# An antibody Fv against a DUF4911 domain

The target is a DUF4911 domain-containing protein from Chloroflexota, and this sequence may be just one domain of it: MPNETTYEIHIRNVLDEKWSSYFVPLTLTFGTDETILTGVVHDQAELFGILLKIRDSGLTLVALMPLSAQ

The starting binder is an antibody Fv with these heavy-chain and light-chain variable domains: VH: EVQLVESGGGLVQPGGSLRLSCAASGFTDSSYYESWVRQAPGKGPEWVANINHDGSYIHYVDSVKGRFTISRDNAKNSLYLQMNSLRAEDTAVYYCARNRYSQPSLAYWGQGTLVTVSS VL: DIQMTQSPSSLSASVGDRVTVTCRASEFIFTLLNWYQQKPGKAPKVLIYAADRLASGVPSRFSGSGSGTDFTLTISSLQPEDFATYYCQQSLLLPWTFGQGTKLEIK

Co-folded model of the target and the binder:
């Protein structure tokens, strides 16, 4: 059975709060040189969908870190 | 002044066991991965296992599943690799490595410890 | 697993030369590609992360480019300390995988 995994996704772009609803249910954290998206991802298909959304928005993917599995 | 220091390598017969240790010092990041990465003579590196900072996420390369166990002791700032049922193909230099949180590559590496599995 | 294939396997070059090493992923990996340098008897050292970002303390003669499946490491003017083996590594999916290496030798 697929396991839920919490991911941390780092993008180079400095986004603001206006983007928060675009990536629901992920939580955005805004840094000096990057934005970090954090949230539970239910399977690999959902993960790739999020990464494609980042690419198609013209955003720069820097890192992908699985944090925990349920 | 960050440092990773491996120990516990040696010569062992096939089917034997060995426990590697990696002592970490100087790190302040609260969210990270530590990894065991091995390199057979004349070959490129091979990632073996990951554990995250609190031990809640562990993953192994298929060739070691069921034989190797990665673990941490956060009180000692130490990473371990318990290697059981060793095979000749496990012969390698074993490195511990840690990612940099804001630059998620294997940014920090120890000096390596040699494991030789031979009859 | 995602296979990483480097080309060439080895090359000879002179100090001052411009050198290009390539890496191909068997699957789309976005920009999640790292480059490492390794000298004999030493651990690998990260040069480039996220395809084109220079790691801290790495000289600006090193650069990376590419996205998707095809990636390039360039050394703009070789220095004596650059003779080493170079590895690419994908960080999209576990198991993380390395290329087989490109050995750069003195001509």
């Amino acid at each position: 059975m697929p396991n839920e995994t919490t991911y941390e996704i780092h993008i180079r772009n400095v986004l603001d709060e206006k983007w928060s609803s675009y990536f629901v249910p992920l939580t955005l954290t805004f840094g000096t040189d990057e934005t970090i998206l954090t949230g539970v991802v239910h399977d690999q298909a959902e993960l790739f969908g999020i990464l494609l959304k980042i690419r198609d928005s013209g955003l720069t993917l820097v890192a992908l870190m699985p944090l925990s599995a349920q | 002044e960050v440092q990773l220091v491996e120990s516990g390598g040696g010569l062992v017969q096939p089917g034997g066991s060995l426990r590697l240790s990696c002592a970490a010092s100087g790190f302040t990041d609260s969210s990270y991965y530590e990894s065991w990465v091995r390199q057979a003579p004349g070959k490129g590196p091979e990632w073996v296992a990951n554990i995250n900072h609190d031990g809640s996420y562990i993953h192994y390369v298929d060739s070691v599943k069921g034989r190797f166990t990665i673990s941490r002791d956060n009180a000692k700032n130490s990473l371990y690799l318990q290697m059981n049922s060793l095979r000749a193909e496990d012969t390698a230099v074993y490195y511990c490595a840690r990612n940099r949180y804001s630059q998620p590559s294997l940014a920090y590496w120890g000096q390596g410890t040699l494991v030789t599995v031979s009859s | 697993d995602i296979q990483m294939t480097q080309s060439p396997s080895s090359l000879s070059a002179s100090v001052g030369d411009r050198v290009t090493v390539t890496c191909r992923a068997s699957e789309f990996i976005f920009t999640l590609l790292n480059w490492y340098q390794q000298k004999p008897g030493k651990a690998p050292k990260v040069l480039i992360y996220a395809a084109d970002r220079l790691a801290s303390g790495v000289p600006s003669r090193f650069s990376g480019s590419g996205s998707g499946t095809d990636f390039t490491l360039t050394i703009s003017s070789l220095q004596p300390e650059d003779f080493a083996t170079y590895y690419c590594q994908q960080s999209l999916l576990l198991p993380w995988t390395f290329g087989q290496g490109t050995k750069l030798e003195i001509k």

Numbering runs sequentially along each chain and follows no antibody scheme. The site on the target combines a helical patch (Q44, F48, L51, L52, R55), a strand surface (E8, H10, I36, and V62 through A69) and the loop residues R12, E34 and L61. At the start, the light chain covers the helical patch and the stretch from L61 to L64, while the heavy chain lies along A63 to S68 and reaches E8, H10 and I36.

Every structure and every effect on binding described here comes from a computer model, not from measurement. Each round mutates the running best and is compared with it.

## The helical patch and the end of the strand

Round 1 makes light-chain L92F in CDR-L3, where the leucine rests against target F48. For this variant, predicted association with the target is strongly disfavored relative to the starting design, which remains the running best. The model cannot place the variant reliably, so there are no new contacts to read. A larger, stiffer side chain may be hard to accommodate with these particular neighbors.

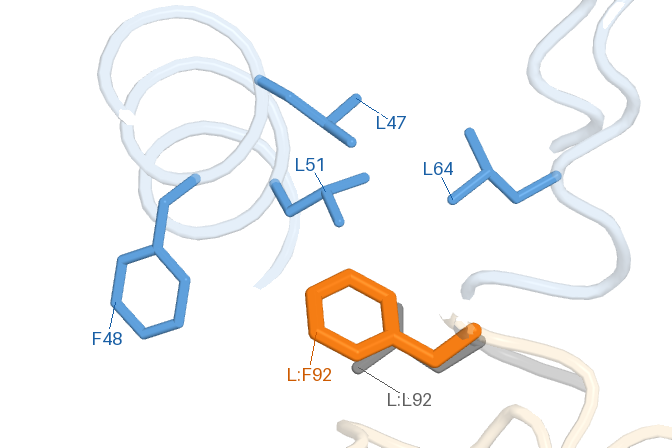
Light-chain L92F beside target L47, F48, L51 and L64, with the old side chain in gray, the new one in orange and the target in blue. Dashes in these pictures mark polar contacts in a single prediction; the text goes by what most predictions agree on, which may be fewer bonds.

Round 2 makes heavy-chain Y57F in CDR-H2. The tyrosine lies along target P66, L67 and S68. Scoring the mutation suggests better binding in the model, and it is carried forward. The phenylalanine keeps those contacts and reaches target A69, while light-chain L93 comes against target Q44. The hydroxyl had no evident hydrogen-bond partner on the target, so removing it may let the ring settle a little more closely.

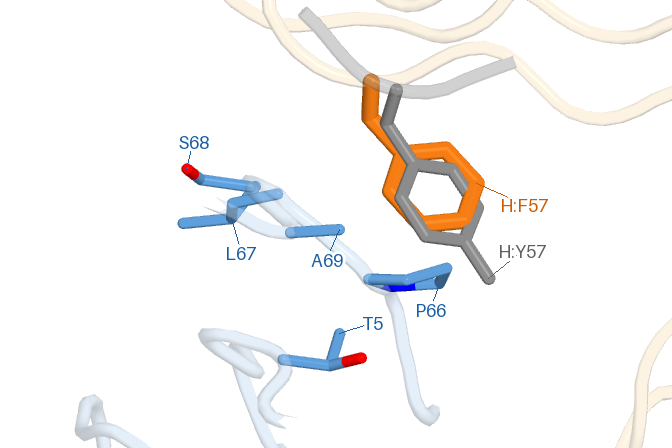
Heavy-chain Y57F with target T5, P66, L67, S68 and A69.

## The strand and the region around R12

Round 3 combines heavy-chain Y33V and N99M with light-chain F30V. Heavy-chain Y33 covers target M65 and P66 and hydrogen-bonds to the backbone of P66 and L67, while N99 only grazes M65. Light-chain F30 sits among target F48, L51, L52 and L61. The combination probably impairs binding severely, according to the prediction, and is dropped. No dependable arrangement of the complex emerges. Shrinking a well-packed ring on each chain is a plausible cause, though the three mutations cannot be separated here.

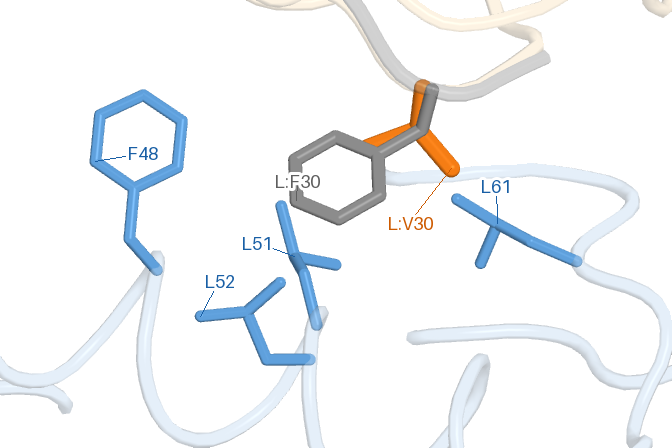
Light-chain F30V with target F48, L51, L52 and L61.

Round 4 tests heavy-chain F57L with light-chain Y49D and R53L. Heavy-chain F57 spans target P66 to A69, and light-chain Y49 has no consistent contact in this design. Light-chain R53 touches target V62 and R12, placing two positive charges close together. Benchmarked against the running best, the variant ranks lower for predicted binding and is set aside.

Heavy-chain L57 falls short of target A69. Light-chain D49 finds no steady partner, and L53 keeps the arginine's contacts. Heavy-chain S56 also loses a hydrogen bond to the target L67 backbone, and Y101 leaves target H10. These losses may outweigh any relief from charge repulsion.

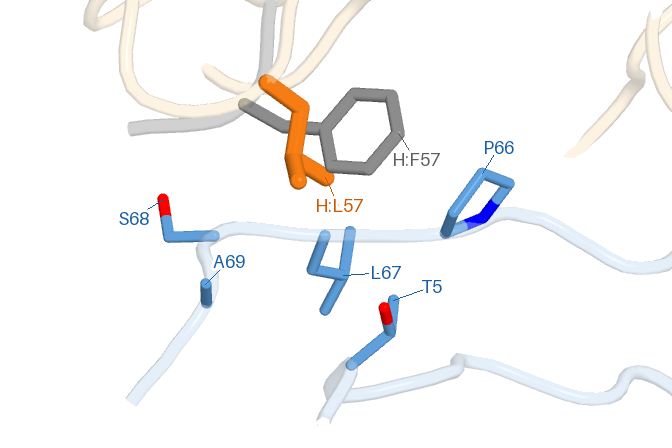
Heavy-chain F57L with target T5, P66, L67, S68 and A69.

Round 5 makes heavy-chain N52S and P104A with light-chain R53I. Heavy-chain N52 hydrogen-bonds to the backbone of target L67, P104 leans on target A63, and light-chain R53 still meets target R12 and V62. The model expects binding to rise, and all three mutations enter the running best.

Heavy-chain S52 now just brushes target L67, and A104 makes only glancing contact with A63, L64 and M65. Light-chain I53 lies against target R12. Removing the like charge while keeping a nonpolar surface is chemically sensible, and losing the proline could let CDR-H3 adjust. No single mutation can take the credit, especially as round 4 also removed that arginine and fared worse.

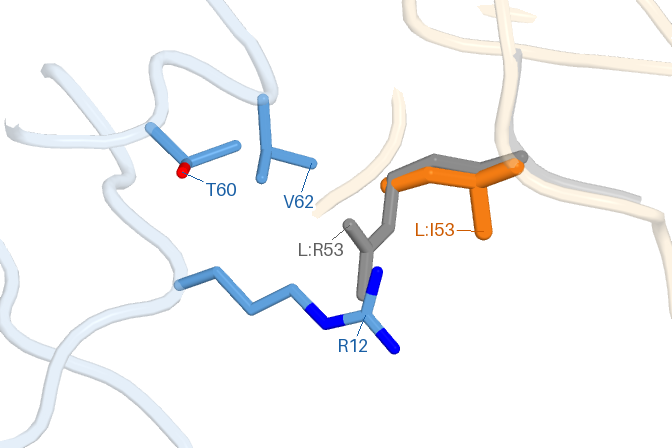
Light-chain R53I with target R12, T60 and V62.

## CDR-H2 and CDR-L3

Round 6 makes heavy-chain F57A, removing the ring that runs from target P66 to A69. The predicted call is reduced binding, so the phenylalanine stays. Alanine reaches only target L67. Nearby, heavy-chain H59 comes against target P66, and Y33 gains a hydrogen bond to the L67 backbone but loses M65. These adjustments apparently cannot replace a broad ring lying along the strand.

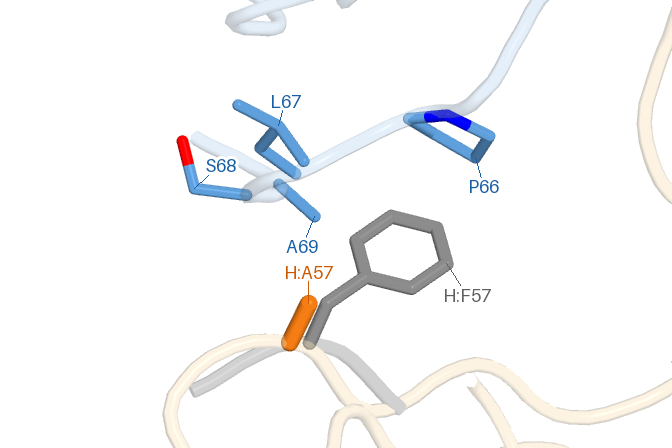
Heavy-chain F57A with target P66, L67, S68 and A69.

Round 7 makes heavy-chain S52V, at a residue that skims target L67. With this mutation, predicted association is on par with the running best, which keeps its serine. Valine touches the same residue just as lightly. With so little surface engaged, the choice between a small polar and a small nonpolar side chain seems to matter little.

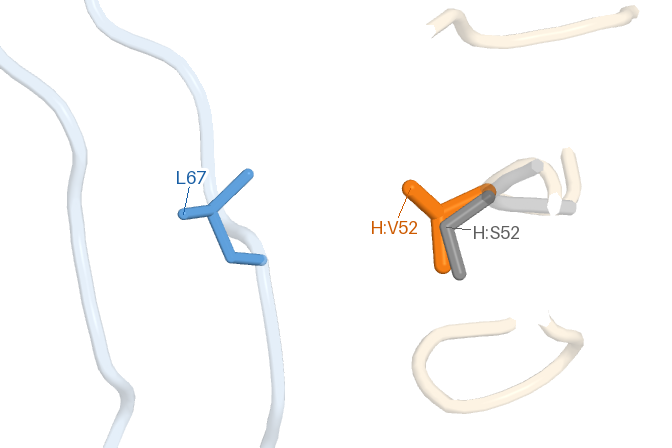
Heavy-chain S52V with target L67.

Round 8 combines heavy-chain F57Y with light-chain L92F and L94V. Heavy-chain F57 covers target P66 to A69, light-chain L92 meets target F48, and L94 grazes target P66. Scoring the set suggests roughly unchanged binding in the model, and the running best is retained.

Heavy-chain Y57 preserves the ring's contacts. Light-chain F92 lies against target L51 and L64, while light-chain F28 takes up F48. Light-chain V94 has no lasting contact, and L93 leaves target Q44. Gains and losses may cancel. Notice that L92F, so costly in round 1, is tolerated in this company: a mutation's effect can depend on the sequence around it.

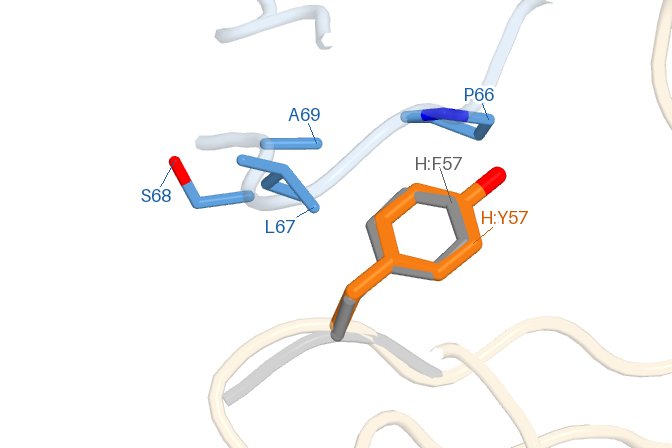
Heavy-chain F57Y with target P66, L67, S68 and A69.

## CDR-L1 and CDR-H1

Round 9 makes heavy-chain S56Y and Y101D with light-chain L32E. Heavy-chain S56 lightly touches target L67 and S68, and Y101 now only skirts H10, E34 and I36. Light-chain L32 nestles against target L61, A63 and L64. These mutations are predicted to impair binding greatly and are not kept. The model gives no trustworthy placement. A carboxylate on a nonpolar surface would be costly to strip of water, and heavy-chain D101 could repel target E34, but either explanation is conjecture.

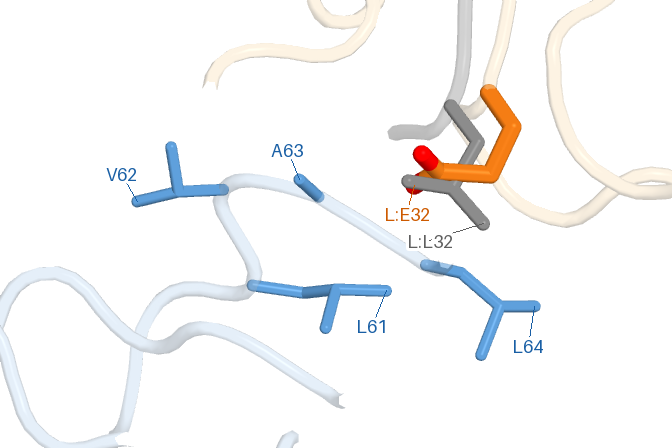
Light-chain L32E with target L61, V62, A63 and L64.

Round 10 makes light-chain F30D, L92Y and W96V. Light-chain F30 contacts target F48, L51, L52 and L61, L92 adjoins F48, and W96 brushes L64 and P66. Against the running best, this variant ranks far lower for predicted binding and is discarded. Its position on the target is uncertain. A charge in the hydrophobic patch is a likely liability, although the other two mutations may contribute.

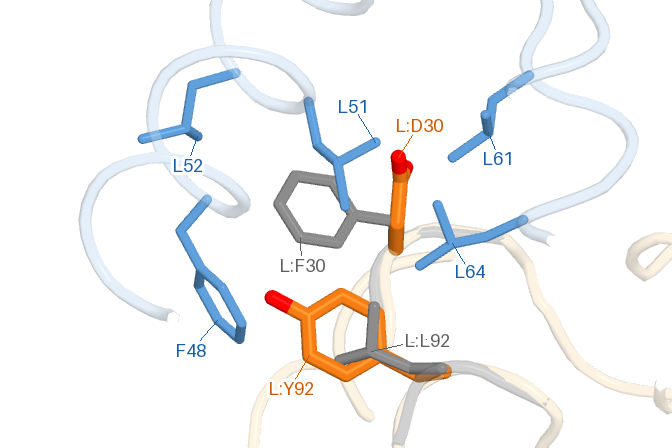
Light-chain F30D and L92Y, laid onto the earlier design's pose, with target F48, L51, L52, L61 and L64.

Round 11 takes heavy-chain Y33V alone. The tyrosine covers target M65 and P66 and hydrogen-bonds to the P66 backbone. The model expects binding to fall, so the tyrosine remains. Valine retains only target M65, and heavy-chain F57 slips off target A69. A short aliphatic side chain supplies neither the ring's reach nor a hydrogen bond, which likely explains the loss. The drop is milder than in round 3, hinting that this mutation was only part of the trouble there.

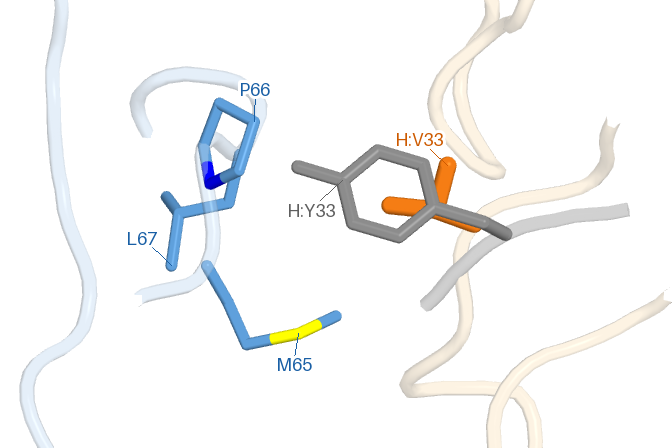
Heavy-chain Y33V with target M65, P66 and L67.

Round 12 makes light-chain F30E, replacing the ring held among target F48, L51, L52 and L61. Here the prediction is sharply reduced binding, and the mutation is rejected. Glutamate keeps only target L61. Light-chain D52 gains a salt bridge with target R12, and light-chain L32 and L92 pick up target V62 and L64 respectively, while heavy-chain S102 loses its hydrogen bond to target E34. The new contacts seem a poor exchange for leaving the helical patch uncovered.

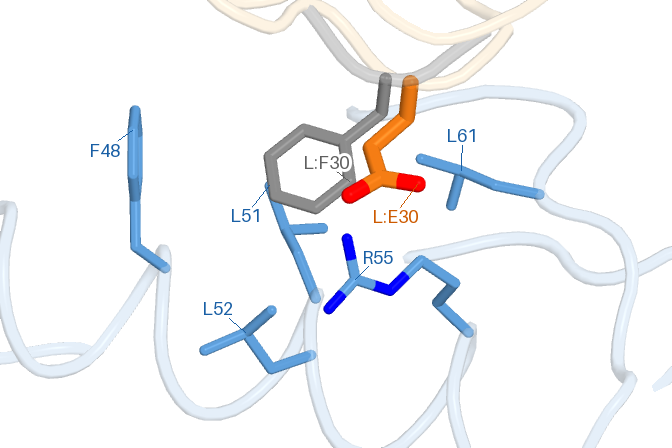
Light-chain F30E with target F48, L51, L52, R55 and L61.

Round 13 makes light-chain F30S, putting a small neutral residue against the same hydrophobic cluster. Predicted association is strongly disfavored relative to the running best, which stands. Serine hardly reaches target L61. The salt bridge from light-chain D52 to target R12 appears again, but heavy-chain F57 loses target A69, heavy-chain S102 loses its bond to E34, and light-chain L93 loses Q44. Since an uncharged replacement also fares badly, the common cause is probably the missing hydrophobic bulk.

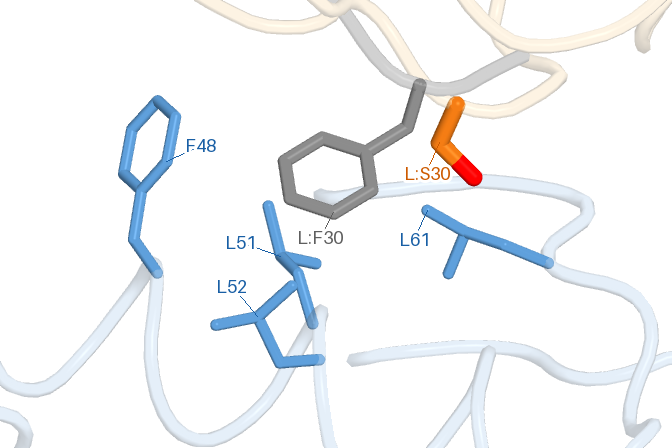
Light-chain F30S with target F48, L51, L52 and L61.

## The polar edge and the strand

Round 14 combines heavy-chain F57V and S102Q with light-chain L93S. Heavy-chain F57 lies along target P66 to A69, S102 hydrogen-bonds to target H10 and E34, and light-chain L93 touches target Q44. Scoring the combination points to poorer predicted binding, and it is not adopted.

Heavy-chain V57 holds only target L67 and S68. Heavy-chain Q102 rests on target H10 and E34 but hydrogen-bonds only to E34. Light-chain S93 has no stable contact, although Y49 gains a hydrogen bond to target R12. The result agrees with the other nonaromatic replacements at heavy-chain 57, without isolating that position.

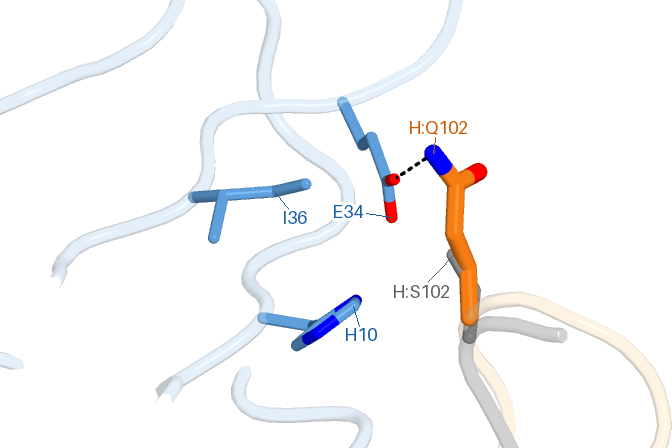
Heavy-chain S102Q with target H10, E34 and I36.

Round 15 makes heavy-chain Y33E and S56F with light-chain L32G. Heavy-chain Y33 engages target M65 and P66, S56 grazes L67 and S68, and light-chain L32 covers target L61, A63 and L64. By the model's estimate, the set probably impairs binding heavily, and it is left behind. No reliable complex is obtained. Both chains lose side chains that cover the strand, which could explain the result, though the added bulk at heavy-chain 56 may also matter.

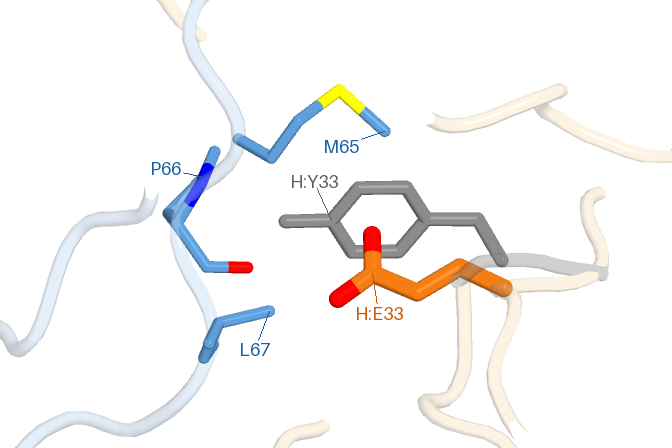
Heavy-chain Y33E, laid onto the earlier design's pose, with target M65, P66 and L67.

## The whole interface

The best design overall comes from round 5 and carries heavy-chain N52S, Y57F and P104A with light-chain R53I: VH: EVQLVESGGGLVQPGGSLRLSCAASGFTDSSYYESWVRQAPGKGPEWVANISHDGSFIHYVDSVKGRFTISRDNAKNSLYLQMNSLRAEDTAVYYCARNRYSQASLAYWGQGTLVTVSS VL: DIQMTQSPSSLSASVGDRVTVTCRASEFIFTLLNWYQQKPGKAPKVLIYAADILASGVPSRFSGSGSGTDFTLTISSLQPEDFATYYCQQSLLLPWTFGQGTKLEIK

Its predicted binding is far better than that of the starting design, and the modelled interface is moderately confident.

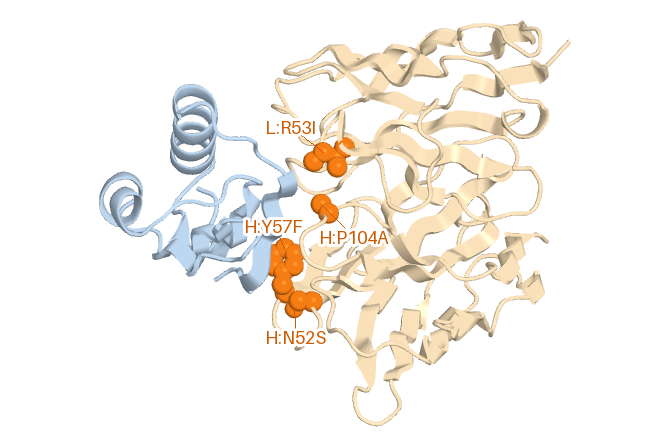
The whole final complex, with the target in pale blue, the binder in pale orange and the side chains that differ from the start as orange spheres.

The predictions favor an aromatic side chain at three binder positions. Light-chain F30, the most sensitive when mutated alone among these, fills the patch formed by target F48, L51, L52 and L61. Heavy-chain Y33 covers target M65 and P66 and bonds to the backbone. Heavy-chain 57 needs a ring along target P66 to A69, with phenylalanine preferred to tyrosine in the one direct comparison.

Evidence for the supporting positions is less direct. The favored design keeps leucines at light-chain 32 and 92 against the target's nonpolar surface and an uncharged isoleucine at light-chain 53 beside target R12. At the polar edge, heavy-chain Y32 hydrogen-bonds to target E8 and H10, and S102 to H10 and E34. Heavy-chain 52 accepts serine or valine.

The predictions argue against shrinking the three rings or putting acidic residues on the hydrophobic surfaces, and they give no sign that a new salt bridge at the rim can repay lost packing at the center.